Antibody Fv variants against a cupin domain from Actinomycetes

The antibody Fv covered a surface of the cupin domain made up of strands and loops, including a run of acidic residues, several prolines and the C-terminal end of the sequence shown. Every structure and binding outcome described here came from computation, and none from experiment.

Target sequence: MTPMDPVTRELLLTAPVEPLTVDRIEVRRITMAPGTAPGAHTHNGPVVGTVLEGSVLVQVGDEEPRILRAGDPFYEPADVPVPHFDALEDGVVFLACFPLPPGQDAELTMLP

Starting Fv: VH: EVTLKESGPALVKPTQTLTLTCTFSGFSLSTKYMFVGWIRQPPGKALEWLANIWRNDVEIYNPSLKNRLTISKDTSKNQVVLTMTNMDPVDTATYYCARGYKRILDVWGQGTMVTVSS VL: DIQMTQSPSSLSASVGDRVTITCLASEDINNYLAWYQQKPGKAPKLLIYAASKLQSGVPSRFSGSGSGTDYTLTISSLQPEDFATYYCQQNLGLPWTFGGGTKVEIK

Structure prediction before any mutation:
């Protein structure tokens, strides 16, 4: 007997976000060449995404670093340093979703 | 009481591979946020960070030395091992291992002096 | 690499003096900074982490301050046992880097 629900759901990520008024969500497909390590950064708003291809080393704030692969989600809170978002030897392609308040553009700030 | 102790050869010839073992007690590398790092200090010079290994097996290396370094762990023995290939006299230093917690190197071993000369 | 520049490279001070050591990062390190004390022939000992948080067991005469690129270690009343070299270290970017050290001599 192999009955399967034609729809299955798996919770991958719960991202705690402070209340935010949002009037749009931008979705970007981002490609990083093998070995690209752009440096520590912050975002001016929350970012949620998922890896499509390849692999990336991610570390957010004081959390443990993780290697993400296709299907793995990630969350970058607003204004929290991200010391690592580094494409590994096979590069990475990922989607990034930016919920945005009225009048605000998605901005990435490299920690100078 | 948390302690770490480095062991390995005191003298290595140029081109040889260095293997250092960090044996620790008083903590478990299976605890969340824990890692072990390696740092070296050439005589009279500043400290240089080499590599970290976290409890979840993530390894992060100093990019300038990445091709020469391998870090590994054996949690059943409370050991972390650093291997550094193609040793050169400029690699002469005291080598430390240290416990890390959430990016902070809070307890250091006594260090072991490694001299590289022919 | 994020370069860490310490000043002064050495200083002499009397017991009871207030001592200030400066660490400049070449990039904003967002308080991802630690201070270490190292005595001759000994391993470094952590004093301050997250720029301003005092490590357990470290005397309260040690304090850290600063933000962005500019950080300071202060010893409010220098004691004879504080003869040592002090290092700052950033743990934000790869590689993690240390300052060149500040040697503090008691006299």
């Amino acid at each position: 007997m192999t009955p399967m629900d034609p729809v299955t759901r798996e919770l991958l990520l719960t991202a705690p976000v402070e209340p935010l008024t949002v009037d749009r969500i931008e979705v970007r497909r981002i490609t990083m060449a093998p070995g690209t390590a752009p440096g520590a950064h912050t975002h001016n708003g929350p970012v949620v995404g998922t890896v499509l291809e390849g692999s990336v080393l991610v570390q957010v704030g004081d959390e443990e670093p993780r290697i993400l692969r296709a299907g793995d989600p990630f969350y970058e809170p607003a204004d929290v340093p991200v010391p690592h978002f580094d494409a590994l030897e096979d590069g990475v392609v990922f989607l990034a979703c930016f919920p945005l308040p009225p009048g605000q553009d998605a901005e990435l700030t490299m920690l100078p | 009481e948390v302690t770490l102790k480095e062991s390995g050869p005191a003298l290595v010839k140029p081109t040889q591979t260095l293997t250092l073992t960090c044996t620790f007690s008083g903590f478990s590398l299976s605890t969340k946020y824990m890692f072990v790092g390696w740092i070296r200090q050439p005589p009279g010079k500043a400290l240089e960070w080499l590599a970290n290994i976290w409890r979840n097996d993530v390894e992060i290396y100093n990019p300038s030395l990445k091709n020469r370094l391998t870090i590994s762990k054996d949690t059943s023995k409370n050991q972390v091992v650093l291997t550094m290939t193609n040793m050169d006299p400029v690699d002469t230093a005291t080598y430390y291992c240290a416990r890390g917690y959430k990016r902070i190197l809070d307890v250091w071993g006594q260090g072991t002096m490694v001299t590289v000369s022919s | 690499d994020i370069q860490m520049t310490q000043s002064p490279s050495s200083l002499s001070a009397s017991v009871g003096d207030r001592v200030t050591i400066t660490c400049l990062a070449s990039e904003d390190i967002n308080n991802y900074l630690a201070w270490y004390q190292q005595k001759p022939g000994k391993a470094p000992k952590l004093l301050i982490y997250a720029a301003s948080k005092l490590q357990s067991g470290v005397p309260s005469r040690f304090s850290g301050s600063g933000s962005g690129t500019d950080y300071t270690l202060t010893i409010s009343s220098l004691q004879p046992e504080d003869f040592a070299t002090y290092y700052c270290q950033q743990n934000l970017g790869l590689p993690w880097t240390f300052g060149g050290g500040t040697k503090v001599e008691i006299k």

Numbering is sequential along each chain, with no antibody scheme applied. Binder residues are marked HC (heavy chain) or LC (light chain), and unmarked residues belong to the target. The starting design served as the first lead.

The first candidate changed LC aspartate 28 to serine in CDR-L1 and ranked level with the start. The aspartate had only grazed Leu111 and Pro112, whereas the serine rested against Pro112. This closer approach brought no predicted advantage and was not kept.

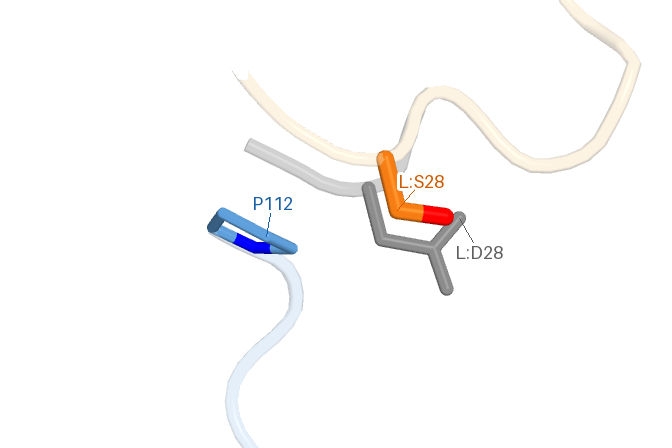
LC aspartate 28 to serine beside Pro112, with the old side chain in gray, the new one in orange and the target in blue. Dashes in these pictures mark polar contacts in a single prediction; the text goes by what most predictions agree on, which may be fewer bonds.

Changing HC arginine 55 to proline in CDR-H2, together with LC glutamate 27 to lysine in CDR-L1, scored far below the current lead. The arginine had formed a salt bridge with Glu64, and the glutamate had lain against Pro112; the new complex could not be modelled reliably. Proline removes the positive charge and constrains the backbone, a plausible cause, although the two changes were not separated.

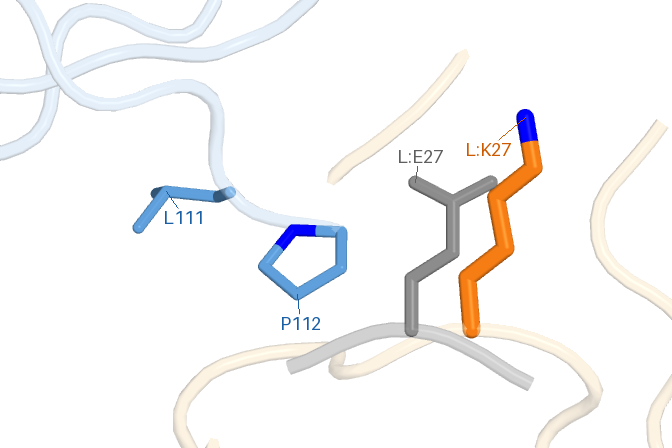
LC glutamate 27 to lysine, with Leu111 and Pro112.

LC leucine 92 to tyrosine, in CDR-L3, ranked far worse. The leucine had fitted among Ala40, Pro83 and Leu111, and with tyrosine no dependable binding arrangement emerged. This nonpolar patch may have lacked room for an aromatic ring.

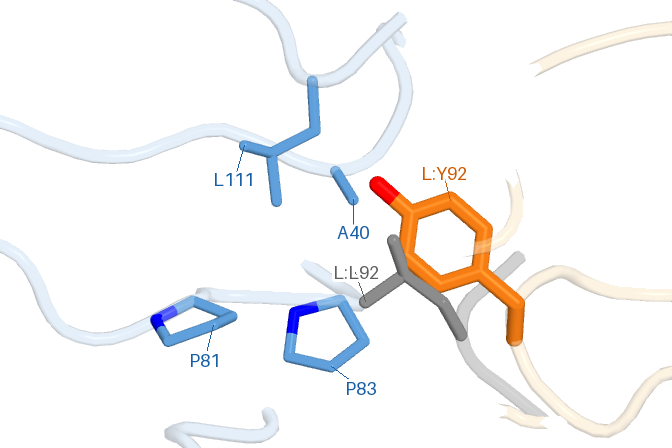
LC leucine 92 to tyrosine, with Ala40, Pro81, Pro83 and Leu111.

A candidate combining HC tyrosine 33 to glycine in CDR-H1 with LC glutamate 27 to arginine ranked better and became the current lead. Glycine gave up the ring's packing against Glu63 and Glu64 but kept the backbone hydrogen bond to Glu64, and neighboring HC Lys32 now reached that glutamate. LC Arg27 preserved the contact with Pro112 and added a hydrogen bond to its backbone. Either less crowding at the acidic loop or the new bond could have helped; this pair alone could not distinguish them.

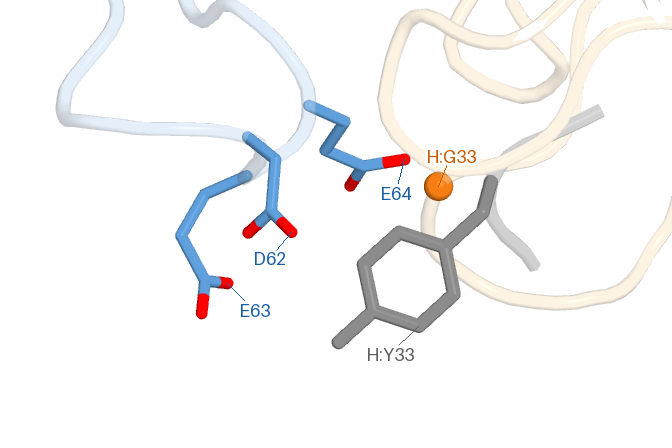
HC tyrosine 33 to glycine, with Asp62, Glu63 and Glu64.

Changing LC arginine 27 to methionine left the ranking about the same, so arginine stayed. Methionine still lay against Pro112 but could not donate the hydrogen bond, which suggested that the bond contributed little.

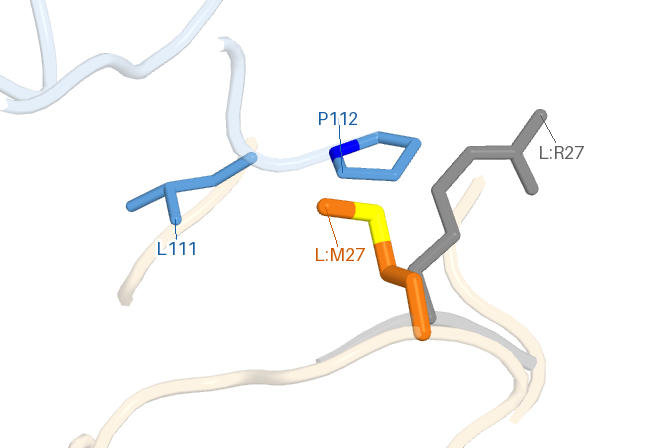
LC arginine 27 to methionine, with Leu111 and Pro112.

HC asparagine 56 to tyrosine in CDR-H2, paired with LC asparagine 30 to valine in CDR-L1, scored far below the current lead. HC Asn56 had hydrogen-bonded to the backbone of Pro65, and LC Asn30 had touched Pro81. The candidate could not be placed on the target with confidence. A bulky ring would be unlikely to reproduce a short amide's bond, but the valine may have shared the blame.

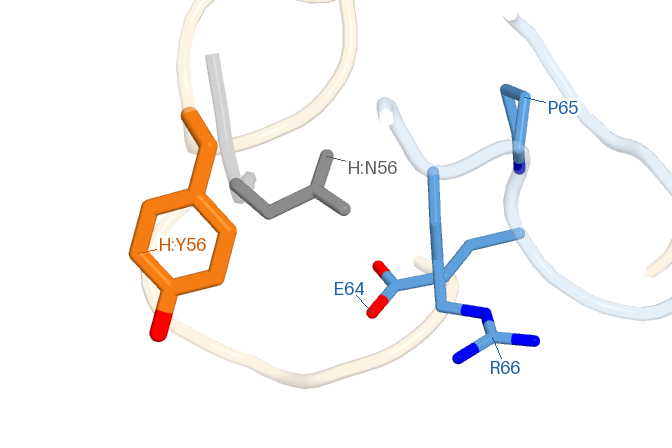
HC asparagine 56 to tyrosine, with Glu64, Pro65 and Arg66.

LC leucine 94 to isoleucine, in CDR-L3, ranked on a par with the current lead and was not adopted. Both isomers leaned on His84, a contact apparently indifferent to where the side chain branched.

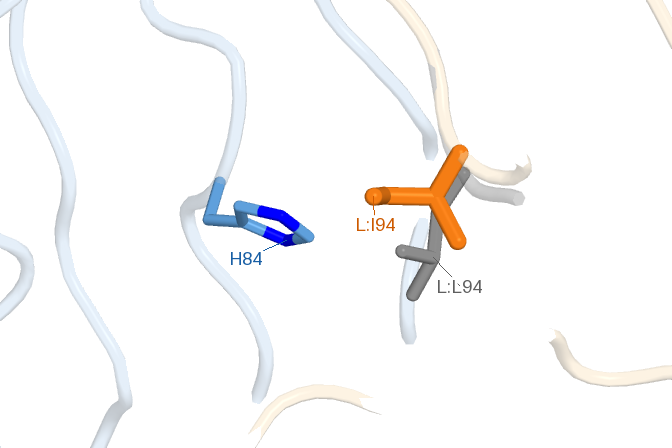
LC leucine 94 to isoleucine, with His84.

With HC lysine 32 to asparagine in CDR-H1 and LC leucine 92 to isoleucine, the ranking hardly moved, and neither change was kept. The asparagine maintained contact with Glu64 and added a hydrogen bond, while HC Asn56 also met Glu64. The isoleucine retained Ala40 but exchanged Leu111 for Pro83. Meanwhile LC Arg27 lost its bond to Pro112, LC Asn30 left Pro81 and LC Tyr32 left Gly61, so gains and losses may have cancelled.

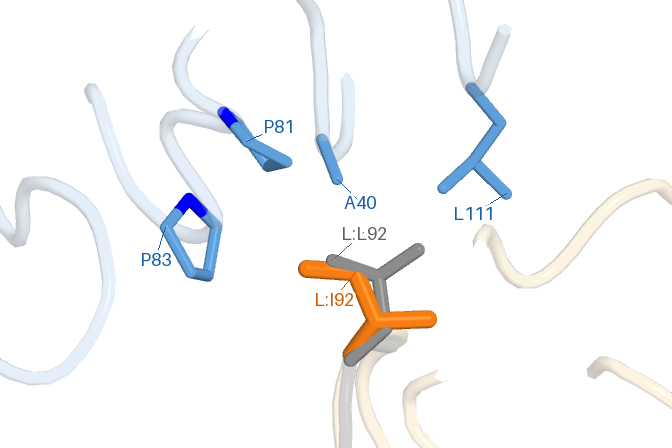
LC leucine 92 to isoleucine, with Ala40, Pro81, Pro83 and Leu111.

The change of LC tyrosine 32 to leucine, in CDR-L1, ranked worse. The ring had spanned Gly61 and Pro81, whereas leucine made no lasting contact, probably for lack of reach. LC Leu92 also lost Leu111. HC Arg103 shifted its hydrogen bond from Gln59 to the Gly61 backbone, and its new packing against Gln59, like that of HC Asn56 against Glu64, did not compensate.

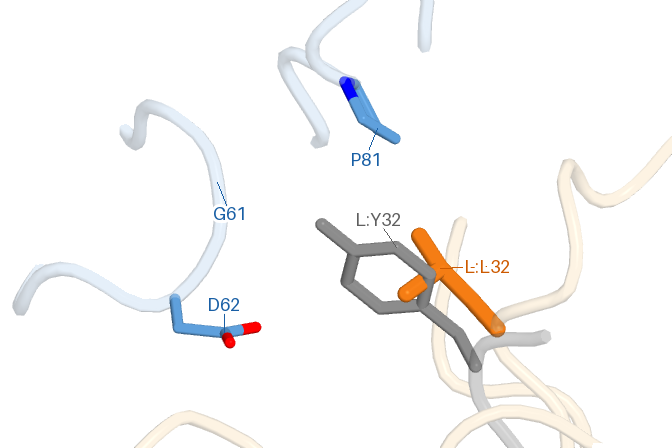
LC tyrosine 32 to leucine, with Gly61, Asp62 and Pro81.

In CDR-H3, HC lysine 102 to asparagine scored below the current lead. Both residues touched Asp62, and HC Arg103 gained packing against Gln59, so the contacts did not explain the decline. Removing a positive charge beside the acidic loop was one possible cause.

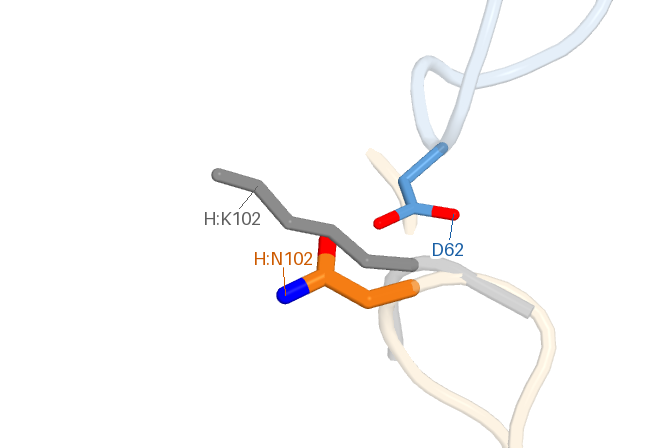
HC lysine 102 to asparagine, with Asp62.

LC arginine 27 to aspartate made no appreciable difference to the ranking, and the lead was retained. Packing against Pro112 persisted without the hydrogen bond, and LC Ile2 also reached that proline. Even charge reversal was tolerated here.

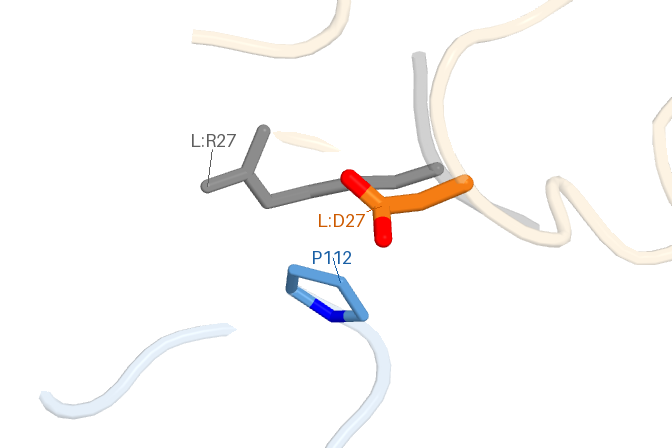
LC arginine 27 to aspartate, with Pro112.

Combining HC isoleucine 60 to tryptophan in CDR-H2 with HC lysine 102 to arginine ranked far worse. The isoleucine had nestled against Leu57, Pro65 and His84, and the lysine against Asp62; the candidate yielded no trustworthy complex. Because arginine preserves the charge, crowding by tryptophan seemed the likelier cause, though neither change was tested alone.

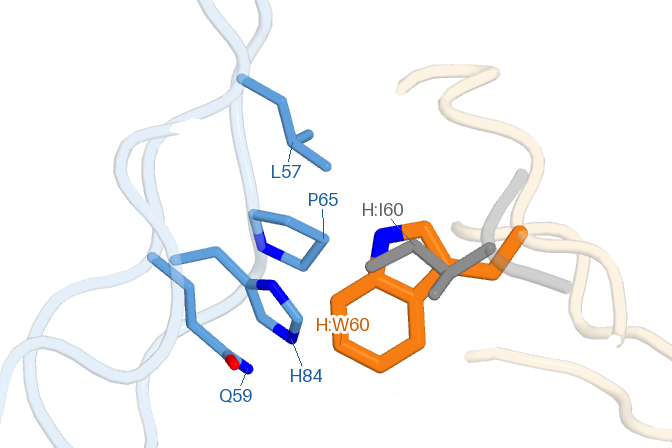
HC isoleucine 60 to tryptophan, with Leu57, Gln59, Pro65 and His84.

LC leucine 92 to phenylalanine scored far below the current lead, in which the leucine touched Ala40 and Leu111. As with tyrosine, the binding arrangement became uncertain. Phenylalanine has no hydroxyl, so ring size or shape was probably the shared problem.

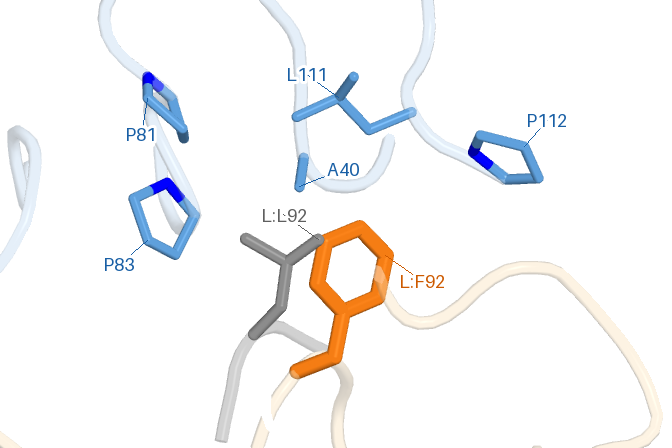
LC leucine 92 to phenylalanine, with Ala40, Pro81, Pro83, Leu111 and Pro112.

HC arginine 103 to methionine, in CDR-H3, scored above the current lead and was carried forward. Arginine had hydrogen-bonded to Gln59 and touched Asp62 and Pro83; methionine simply packed against Gln59 and Asp62. Nearby, HC Lys102 gained a salt bridge with Glu63, and LC Tyr32 a hydrogen bond to the Gly61 backbone. The smaller, neutral side chain may have let its neighbors settle against the loop, so an acidic surface need not favor positive charge at every position.

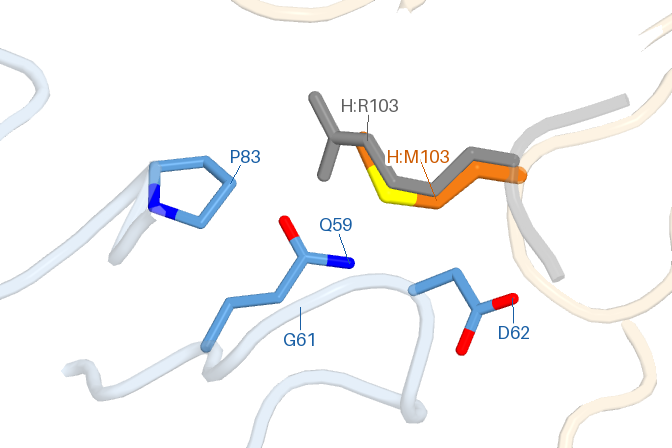
HC arginine 103 to methionine, with Gln59, Gly61, Asp62 and Pro83.

Changing HC asparagine 56 to glutamine ranked worse. The hydrogen bond to the Pro65 backbone gave way to a glancing contact with Arg66, and HC Lys32 lost Glu64. One extra methylene apparently put the amide out of position.

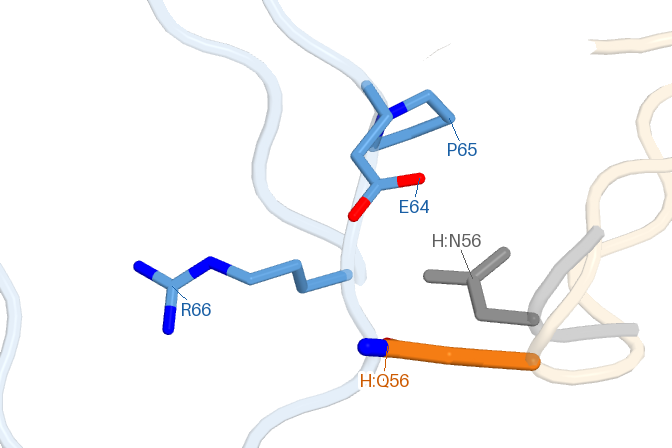
HC asparagine 56 to glutamine, with Glu64, Pro65 and Arg66.

A candidate carrying HC asparagine 56 to histidine and LC arginine 27 to tryptophan scored below the current lead. Histidine lost the Pro65 bond and found no stable partner, and HC Lys32 again left Glu64. Tryptophan covered Leu111 and Pro112 without the arginine's hydrogen bond. Earlier results at both positions made histidine the more likely cause, without proving it.

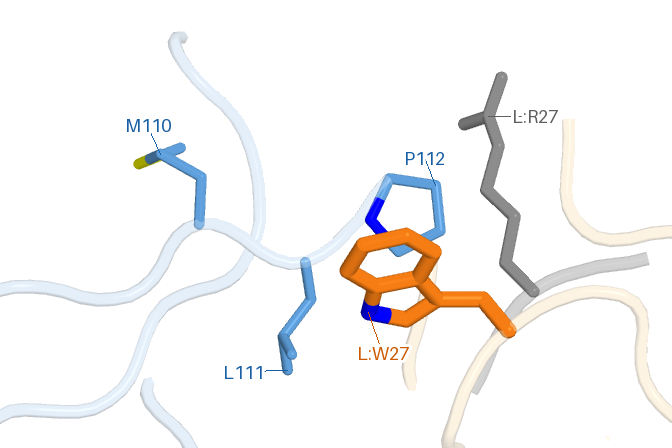
LC arginine 27 to tryptophan, with Met110, Leu111 and Pro112.

LC proline 95 to alanine, in CDR-L3, ranked far better and became the current lead. Neither residue touched the target consistently. However, adjacent LC Leu94 moved from His84 to Ala37 and Gly39, and HC Asn56 gained packing against Glu64. The effect was presumably indirect, with removal of the proline ring allowing the loop a better-fitting shape.

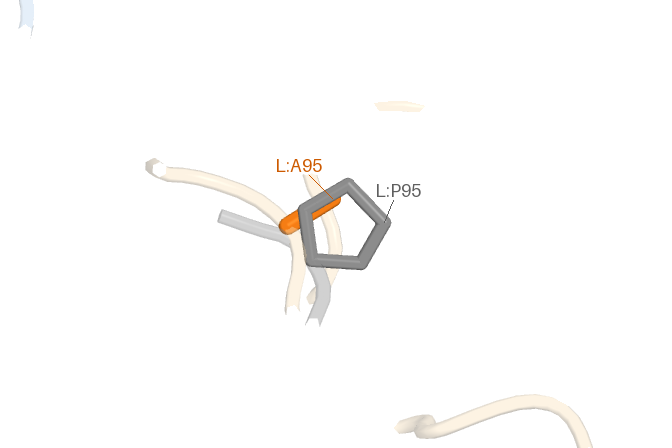
LC proline 95 to alanine, with no target residue near enough to be drawn.

Changing LC arginine 27 to glutamate, the starting residue, ranked about equal to the current lead and was not kept. Contact with Pro112 survived while the hydrogen bond disappeared. Although the background had since changed, this pointed to HC Gly33 as the likelier source of the earlier paired gain.

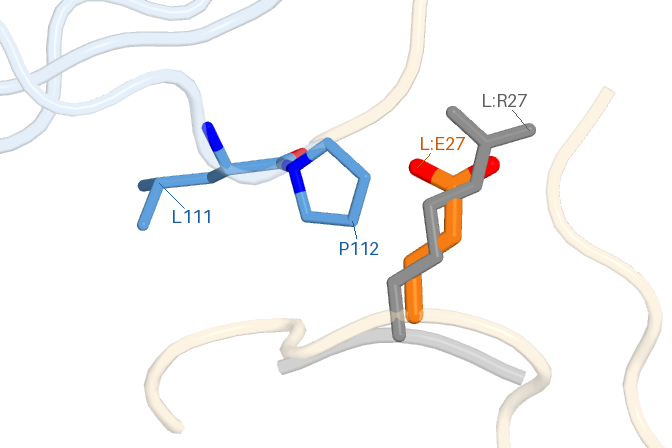
LC arginine 27 to glutamate, with Leu111 and Pro112.

The best design overall carried HC tyrosine 33 to glycine, HC arginine 103 to methionine, LC glutamate 27 to arginine and LC proline 95 to alanine. It ranked far better than the start, and its interface was predicted with confidence.

Final Fv: VH: EVTLKESGPALVKPTQTLTLTCTFSGFSLSTKGMFVGWIRQPPGKALEWLANIWRNDVEIYNPSLKNRLTISKDTSKNQVVLTMTNMDPVDTATYYCARGYKMILDVWGQGTMVTVSS VL: DIQMTQSPSSLSASVGDRVTITCLASRDINNYLAWYQQKPGKAPKLLIYAASKLQSGVPSRFSGSGSGTDYTLTISSLQPEDFATYYCQQNLGLAWTFGGGTKVEIK

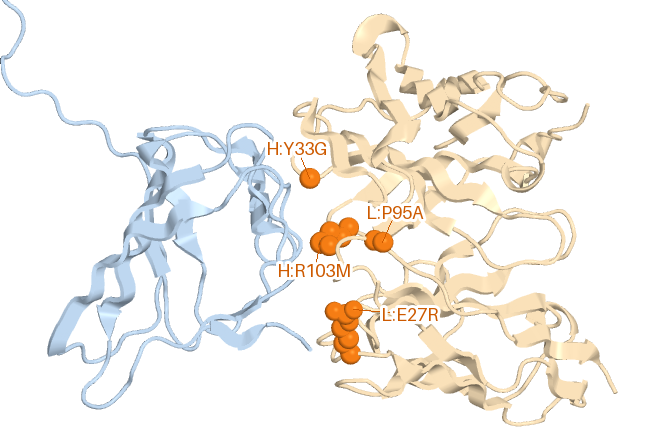
The final complex, with the target in pale blue, the binder in pale orange and side chains that differ from the start as orange spheres.

The predictions favored a binder centered on the target loop from Gly61 to Pro65. HC Arg55 and HC Lys102 supplied positive charges for Glu64 and Glu63, while neutral methionine was preferred to arginine at HC 103. HC 33 appeared to need only its backbone, and HC 56 was best served by asparagine's short amide bonding to Pro65. HC Trp54, HC Val58 and HC Ile60 provided nonpolar packing around that proline, and the LC Tyr32 ring linked Gly61 with Pro81. In CDR-L3, leucine or isoleucine suited LC 92 and LC 94, and alanine was strongly preferred to proline at LC 95. LC 27 accepted positive, negative or nonpolar side chains against Pro112.

The predictions disfavored aromatic rings at LC 92, larger residues at HC 56, leucine at LC 32 and uncharged asparagine at HC 102. Proline at HC 55 and tryptophan at HC 60 also looked worth avoiding, although that evidence came only from paired changes.